Substitutions in an antibody Fv against a DUF192 domain protein

The surface this Fv covered on its target, a DUF192 domain-containing protein from Bacillota, was mostly polar. It joined a strand and loop near the N-terminus, a C-terminal stretch with acidic residues and a methionine, and a patch of lysines. All structures and outcomes here were predicted by computation, and none was checked by experiment.

Target: MKIRNISKSNVLVKNGMLADNFFTRFKGLMGKKELKKGEALCIKPCKGIHTFFMRFNIDAVFINKKGKVCKIIKNLRPWKIAPYVKEAEMVIELPKGAVDEFMIEIGDKIVFRNL

Starting Fv: VH: QVQLQQSGADLVRPGASVKLSCTASGFTDTEYHIHWVKQRPEQGLEWIGRIDLEDSDAKYAPKFQDKATLTADTSSNTAYLQLSSLTSEDTAVYYCGRLFEEASWGQGTTLTVSS VL: DIVMTQSQKLMSTSVGDRVSITCKASQIVNKFVAWYQQKPGQSPKPLIYLASNRHTGVPDRFTGSGSGTDFTLTINNVQSDDLADYFCLQDASTPYTFGAGTKLELK

Folding the sequences together gives this model.
């Protein structure tokens, strides 16, 4: 799955994974060693995330029903519960530093290919 | 490849309003933005804003928030730039286009504001 | 607003030369810089996106480089057809902003 930010000059993710059922949404990135550059986990539906049993930090980008970035959490550490985001429909979990690398901002329009 | 056809040159009086059009054709993507750029004689280029043709969501440069109104007609793939309370400073060539990797610009519309 | 500074307003060169046009951002923009060519009476033509990627149909003699705040458009083997204005654009953060341009003319 490819993820683009059409409010910027970039493709955020070339190899996005989708978590859209109970088990994949619950599991998330638990037990993985890392997210490589160009990788992401998309969790849909989702209004909040946790990092229990995770082994690395992530950046989290919350997307509303209009496909707009509505919340950003940078450098989220393992063993945390992120704030609940009422307007969110999806969360993109990215490698730490991706928000700064791709200059992702609130209000950016995110589109998904091959969902 | 996207083609962008802009409305013809216009001569208007100070204090009036004008609505410039930009019709997109030939696109194969599902979603994109149309950007508007102002170029004054012997001046640089200024980004006015962009509009999402799918949902008519617009974003403006702060300088143009009270001057410009961006609208769209999704059925005709047409974006509009309305300029209000025209002054001589609004005399310029106005471009519409796509930016970033898929950049393509219209031919420009010359607007002359003269008494 | 991020200011894009092109320090040279006019450059004179000869056919076959190598020319480097510079652009400096007032803030870090990573690689979110584009380059445009504009000839008199024409709309801007896209040359480079993401600092170094050529748009389709742009000759290999045009190369872009840089990241962070310092960016360069290099034209190798300048042709008479390259007589134009050249603008950088930062597209990292709204409002997107252009450099004032560099006019390239042949001696």
């Amino acid at each position: 799955m490819k993820i683009r930010n059409i409010s910027k000059s970039n493709v955020l993710v070339k190899n996005g994974m989708l978590a859209d059922n109970f088990f994949t949404r619950f599991k998330g990135l638990m037990g993985k060693k890392e997210l490589k550059k160009g990788e992401a986990l998309c969790i849909k539906p989702c209004k909040g995330i946790h990092t229990f049993f995770m082994r690395f930090n992530i950046d989290a980008v919350f997307i509303n029903k209009k496909g707009k970035v509505c919340k950003i959490i940078k450098n989220l550490r393992p063993w945390k519960i992120a704030p609940y985001v009422k307007e969110a429909e999806m969360v993109i979990e990215l490698p730490k530093g991706a928000v700064d690398e791709f200059m992702i901002e609130i209000g950016d329009k995110i589109v998904f290919r091959n969902l | 490849q996207v083609q962008l056809q802009q409305s013809g040159a216009d001569l208007v009086r100070p204090g009036a309003s004008v609505k410039l059009s930009c019709t997109a054709s030939g696109f194969t993507d599902t979603e994109y933005h149309i950007h508007w750029v102002k170029q004054r004689p012997e001046q640089g280029l200024e980004w006015i804003g962009r509009i999402d043709l799918e949902d008519s969501d617009a974003k403006y440069a702060p300088k143009f928030q009270d001057k410009a109104t961006l609208t769209a007609d999704t059925s005709s793939n047409t974006a509009y730039l309305q300029l209000s309370s025209l002054t001589s400073e609004d005399t310029a060539v106005y471009y519409c286009g796509r930016l970033f990797e898929e950049a393509s610009w219209g031919q420009g519309t010359t607007l002359t504001v003269s008494s | 607003d991020i200011v894009m500074t092109q320090s040279q307003k006019l450059m004179s060169t000869s056919v076959g030369d190598r020319v480097s046009i510079t652009c400096k951002a007032s803030q870090i923009v990573n690689k979110f810089v584009a380059w445009y060519q504009q000839k008199p009476g024409q709309s801007p033509k896209p040359l480079i996106y993401l600092a170094s990627n050529r748009h389709t149909g742009v000759p290999d003699r045009f190369t872009g480089s840089g990241s962070g705040t310092d960016f360069t458009l290099t034209i190798n083997n300048v042709q008479s057809d390259d007589l134009a204005d050249y603008f950088c654009l930062q597209d990292a953060s709204t409002p997107y902003t252009f450099g004032a341009g560099t006019k390239l003319e042949l001696k």

Numbering runs sequentially along each chain, not by an antibody scheme. Binder residues are marked heavy or light. In the starting model, acidic heavy-chain residues paired with target Arg4, Lys68, Lys109 and Arg113, while the light chain lay over target Ser9, Met103 and their neighbours. Each design was made from, and compared with, the best one so far, called the baseline.

The light Phe32 to Tyr variant was predicted to be a weaker binder than the baseline. In CDR-L1, the phenylalanine had rested against target Ser9, Asn10, Phe102 and Met103. The variant could not be placed reliably, so it is only an inference that the added hydroxyl was too bulky or polar for this spot.

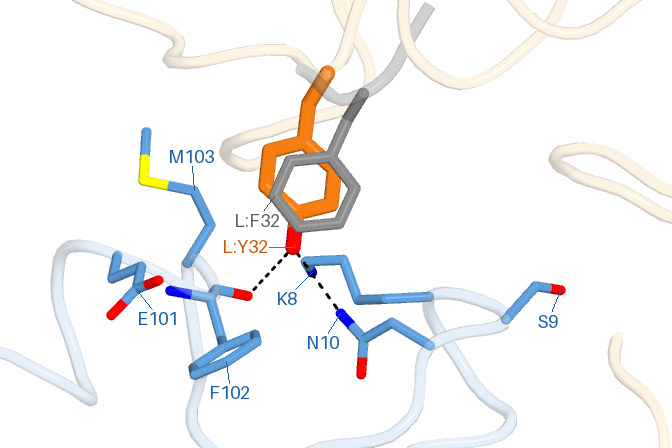
Light Phe32 to Tyr near target Ser9, Asn10, Phe102 and Met103, with the old side chain gray, the new one orange and target residues blue. Only one of the repeated predictions is pictured each time, with dashes for its possible hydrogen bonds; a bond that most other predictions lack is treated as absent in the text.

Scoring heavy Phe100 to Leu suggested poorer binding. This CDR-H3 ring had lain along target Ser7, Lys8 and Ser9. Leucine gave no trustworthy pose, and may have covered that stretch less well than a flat ring.

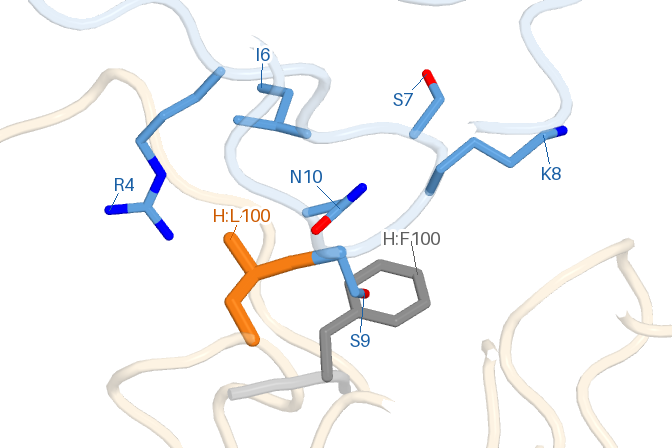
Heavy Phe100 to Leu near target Ser7, Lys8 and Ser9.

The bottom line on light Ser93 to Pro was poorer predicted binding. The CDR-L3 serine had hydrogen-bonded to target Glu105, and the variant's placement was uncertain. Proline removes the backbone NH as well as the hydroxyl and restricts the backbone, so it may have distorted the loop.

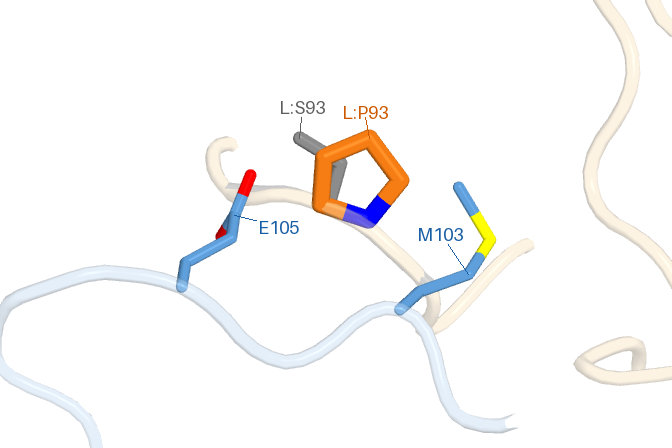
Light Ser93 to Pro, laid onto the earlier design's pose, with target Met103 and Glu105.

Modelled binding after light Asp91 to Thr remained comparable, and the baseline stayed. The CDR-L3 aspartate's hydrogen bond to target Ser9 disappeared, and threonine only grazed target Lys8. Some packing was lost elsewhere, but heavy Asp52 gained a salt bridge to target Lys68 and heavy Arg50 a hydrogen bond to the target Gly107 backbone, which perhaps evened things out.

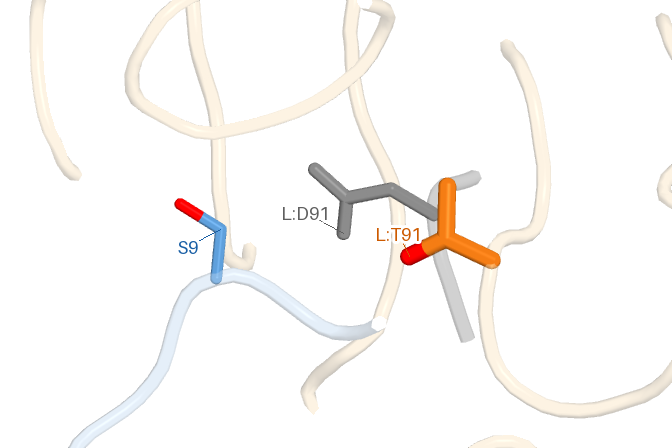
Light Asp91 to Thr beside target Ser9.

The heavy Asp52 to Ser form was expected to grip the target less tightly. This CDR-H2 aspartate had formed a salt bridge with target Lys109. No dependable pose emerged with serine, but losing a negative charge beside the lysine patch was a plausible cause.

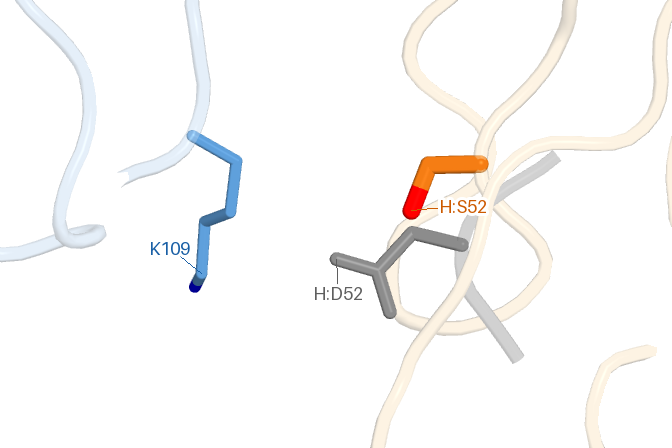
Heavy Asp52 to Ser beside target Lys109.

The light Phe32 to Leu variant was a stronger predicted binder and became the baseline. Leucine kept the contact with target Met103 and traded Ser9, Asn10 and Phe102 for Lys8. Elsewhere, heavy Glu31 gained a salt bridge and backbone hydrogen bond with target Arg113, while light Ser93 let go of target Glu105. A smaller nonpolar side chain may have allowed the Fv to settle better.

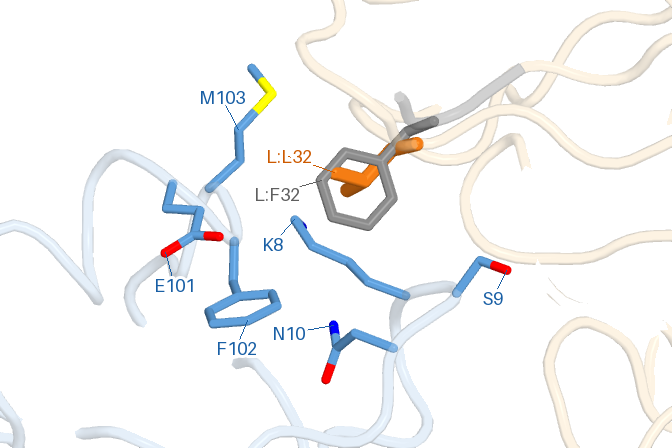
Light Phe32 to Leu with target Lys8, Ser9, Asn10, Phe102 and Met103.

Scoring light Ala92 to Tyr suggested much poorer binding. Both side chains touched target Met103 from CDR-L3, but alanine's backbone hydrogen bond with target Lys8 was lost, as was the packing of light Asn30 on Met103. The ring was probably too large to fit without displacing its neighbours.

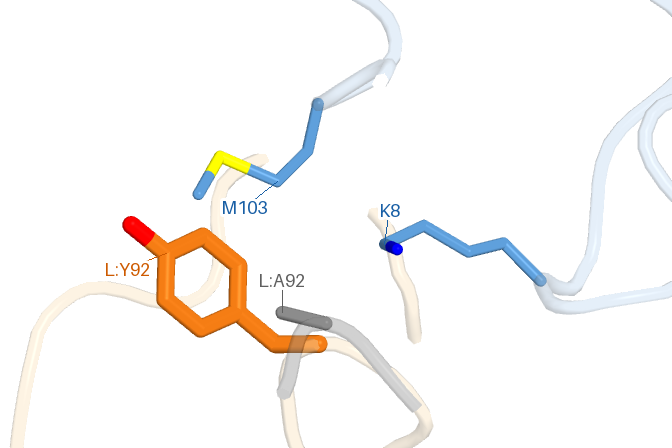
Light Ala92 to Tyr with target Lys8 and Met103.

For light Leu32 to Phe, light Asp91 to Tyr and light Ser93 to Arg together, the bottom line was improved predicted binding, and all three entered the baseline. The restored phenylalanine added target Asn10 and Phe102 to leucine's contacts. Tyrosine exchanged the aspartate's hydrogen bonds to target Ser9 for packing against Lys8. Where serine had made no lasting contact, arginine lay along target Met103 and Glu105 and hydrogen-bonded to the Met103 backbone, despite the nearby positive charge of target Lys8. No single substitution could be given the credit.

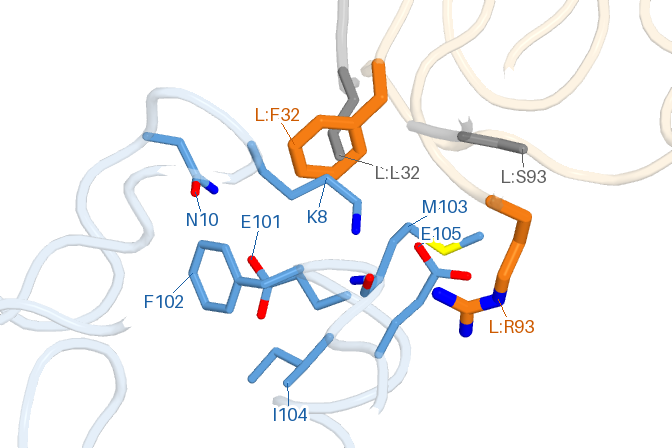
Light Leu32 to Phe and light Ser93 to Arg with target Lys8, Asn10, Phe102, Met103 and Glu105.

After heavy Asp55 to Lys, light Leu50 to Ile and light Tyr91 to Gln, computed binding deteriorated sharply. The CDR-H2 aspartate had paired with target Lys68, the CDR-L2 leucine had brushed target Ser9 and Asn10, and the tyrosine had leaned on target Lys8. The variant had no reliable pose. Repulsion from the lysine patch was a reasonable suspect, but the three effects could not be separated.

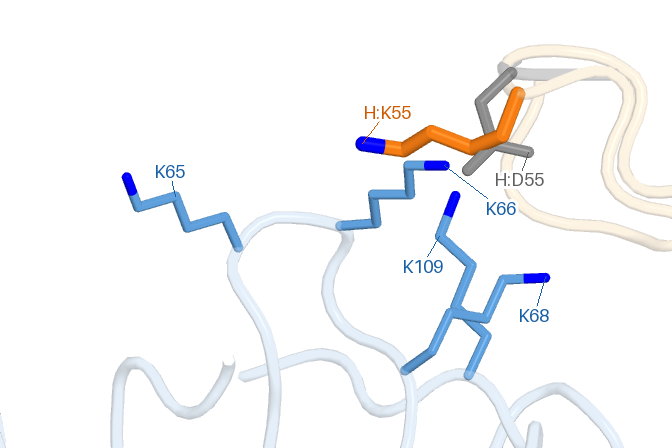
Heavy Asp55 to Lys near target Lys65, Lys66, Lys68 and Lys109.

The light Phe32 to Asp form was predicted to hold the target far less tightly. The ring had contacted target Lys8, Asn10, Phe102 and Met103, and with aspartate the complex could not be modelled with confidence. A carboxylate is costly to strip of water, which probably made it a poor neighbour for the methionine.

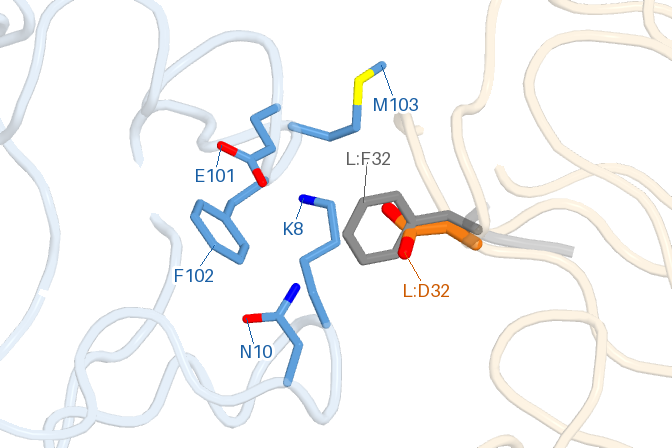
Light Phe32 to Asp with target Lys8, Asn10, Phe102 and Met103.

The light Asn30 to Phe variant came out as a far weaker binder in the prediction. This CDR-L1 asparagine had hydrogen-bonded to the backbone of target Asp100 and Glu101, both helical residues. Phenylalanine touched them and Met103, but its ring cannot make those bonds, and packing apparently did not compensate. Heavy Glu31 also lost its contacts with target Val111 and Arg113.

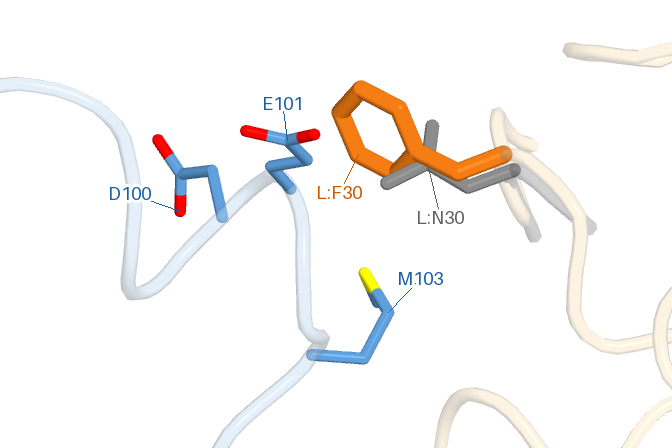
Light Asn30 to Phe with target Asp100, Glu101 and Met103.

Scoring light Val29 to Met suggested essentially unchanged binding, so valine stayed. Either residue only skimmed target Met103 from CDR-L1, consistent with a peripheral position. The salt bridge from heavy Glu31 to target Arg113 disappeared at no evident cost.

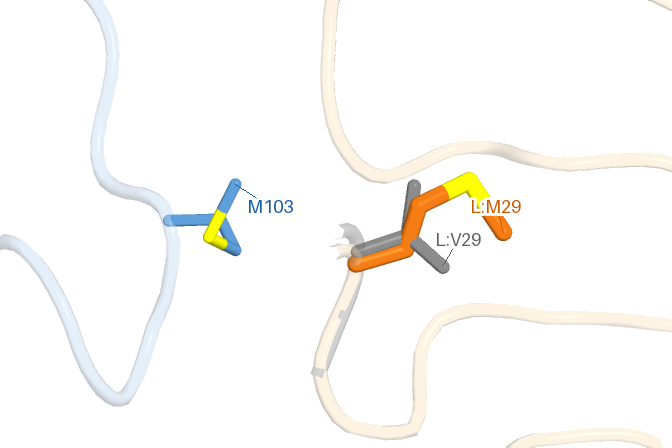
Light Val29 to Met beside target Met103.

The bottom line on heavy Asp55 to Glu was that predicted binding was about the same, and it was not kept. The longer side chain gave up the salt bridge to target Lys68 and rested on Lys66, while heavy Arg50 gained a salt bridge to target Asp108. Negative charge near the patch may have mattered more than the exact pairing.

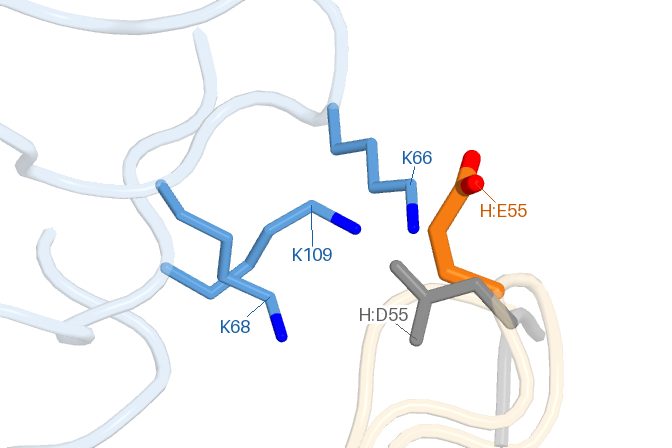
Heavy Asp55 to Glu with target Lys66, Lys68 and Lys109.

Modelled binding after light Phe32 to Pro improved, making this the baseline. Like leucine earlier, proline contacted target Lys8 and Met103 without reaching Asn10 or Phe102. Light Asn30 now packed against target Met103, light Leu50 reached target Asn10, and light Tyr91 hydrogen-bonded to target Ser9, although the heavy chain lost some packing on Ser7 and Ser9. Removing the ring seemed to let the light-chain loops move closer.

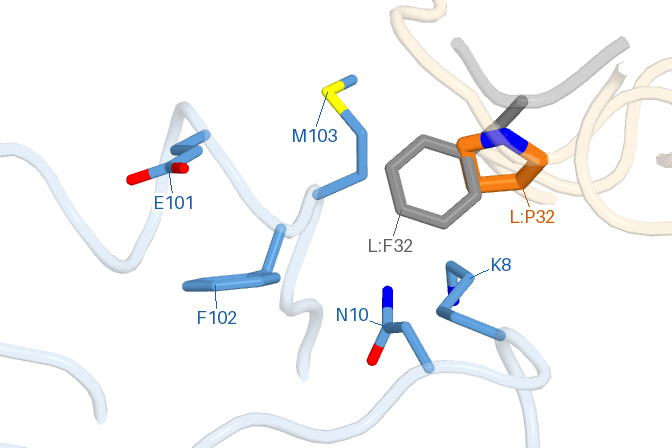
Light Phe32 to Pro with target Lys8, Asn10, Phe102 and Met103.

The heavy Glu31 to Gln form was expected to grip about as tightly, and the baseline stayed. The CDR-H1 glutamate had touched target Val111 and paired with Arg113, whereas glutamine made no persistent contact. That salt bridge appeared to contribute little, as is common for pairs exposed to water.

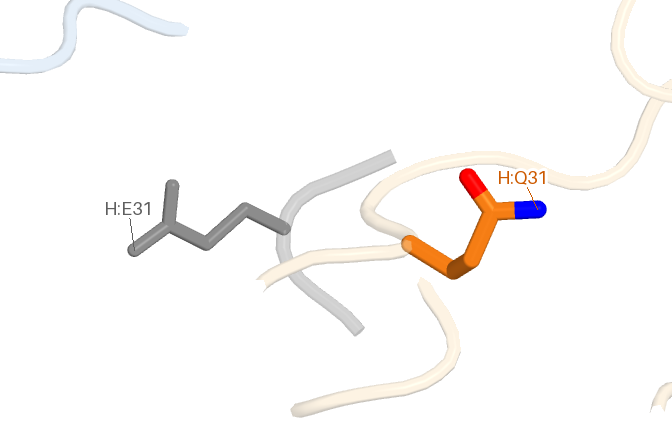
Heavy Glu31 to Gln, with the old binder laid onto the new pose and no target residue close enough to draw.

The heavy His33 to Leu variant was predicted to be a stronger binder and was kept. In CDR-H1, histidine had made only glancing contact with target Ser7, Lys68 and Lys109, while leucine packed against Lys109, plausibly along its hydrocarbon stem. Heavy Asp52 and Asp57 gained packing on target Lys68, and light Thr94 on target Glu105. Heavy Arg50 also no longer sat close to the like charge of target Lys68, which may have helped.

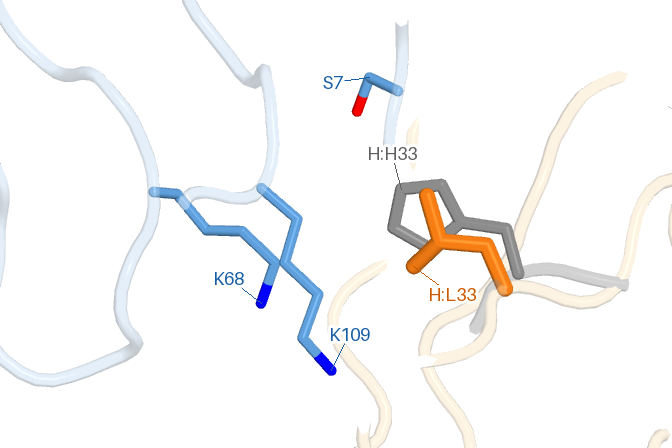
Heavy His33 to Leu with target Ser7, Lys68 and Lys109.

That design was the best overall, with far better predicted binding than the start and a confidently modelled interface. It carried heavy His33 to Leu, light Phe32 to Pro, light Asp91 to Tyr and light Ser93 to Arg.

Final Fv: VH: QVQLQQSGADLVRPGASVKLSCTASGFTDTEYLIHWVKQRPEQGLEWIGRIDLEDSDAKYAPKFQDKATLTADTSSNTAYLQLSSLTSEDTAVYYCGRLFEEASWGQGTTLTVSS VL: DIVMTQSQKLMSTSVGDRVSITCKASQIVNKPVAWYQQKPGQSPKPLIYLASNRHTGVPDRFTGSGSGTDFTLTINNVQSDDLADYFCLQYARTPYTFGAGTKLELK

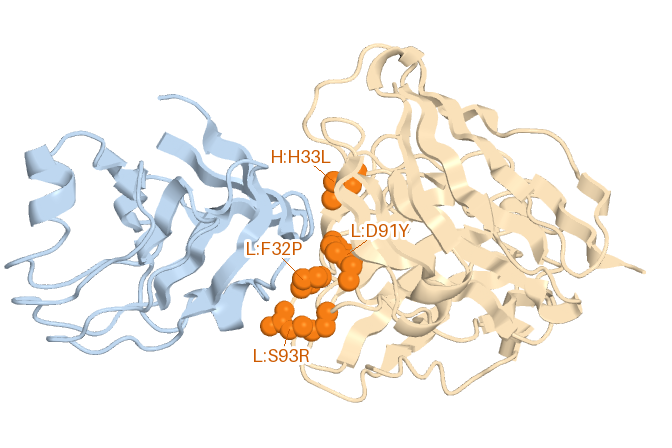
The whole final complex, with the target pale blue, the binder pale orange and side chains that differ from the start as orange spheres.

On the heavy chain, the predictions favored an acidic CDR-H2, where Asp52, Glu54, Asp55 and Asp57 faced target Lys68 and Lys109, with leucine at heavy 33 alongside. Phenylalanine was preferred to leucine at heavy 100 in the starting design, while the charge at heavy 31 seemed dispensable.

On the light chain, they favored a compact nonpolar residue at 32 against target Lys8 and Met103, a hydrogen-bonding asparagine at 30 and a small residue at 92. Light Tyr91 and Arg93 were supported only as part of a combination. The changes they argued against were Tyr or Asp at light 32, aromatic rings at light 30 or 92, proline at light 93, and loss of negative charge opposite the target's lysines.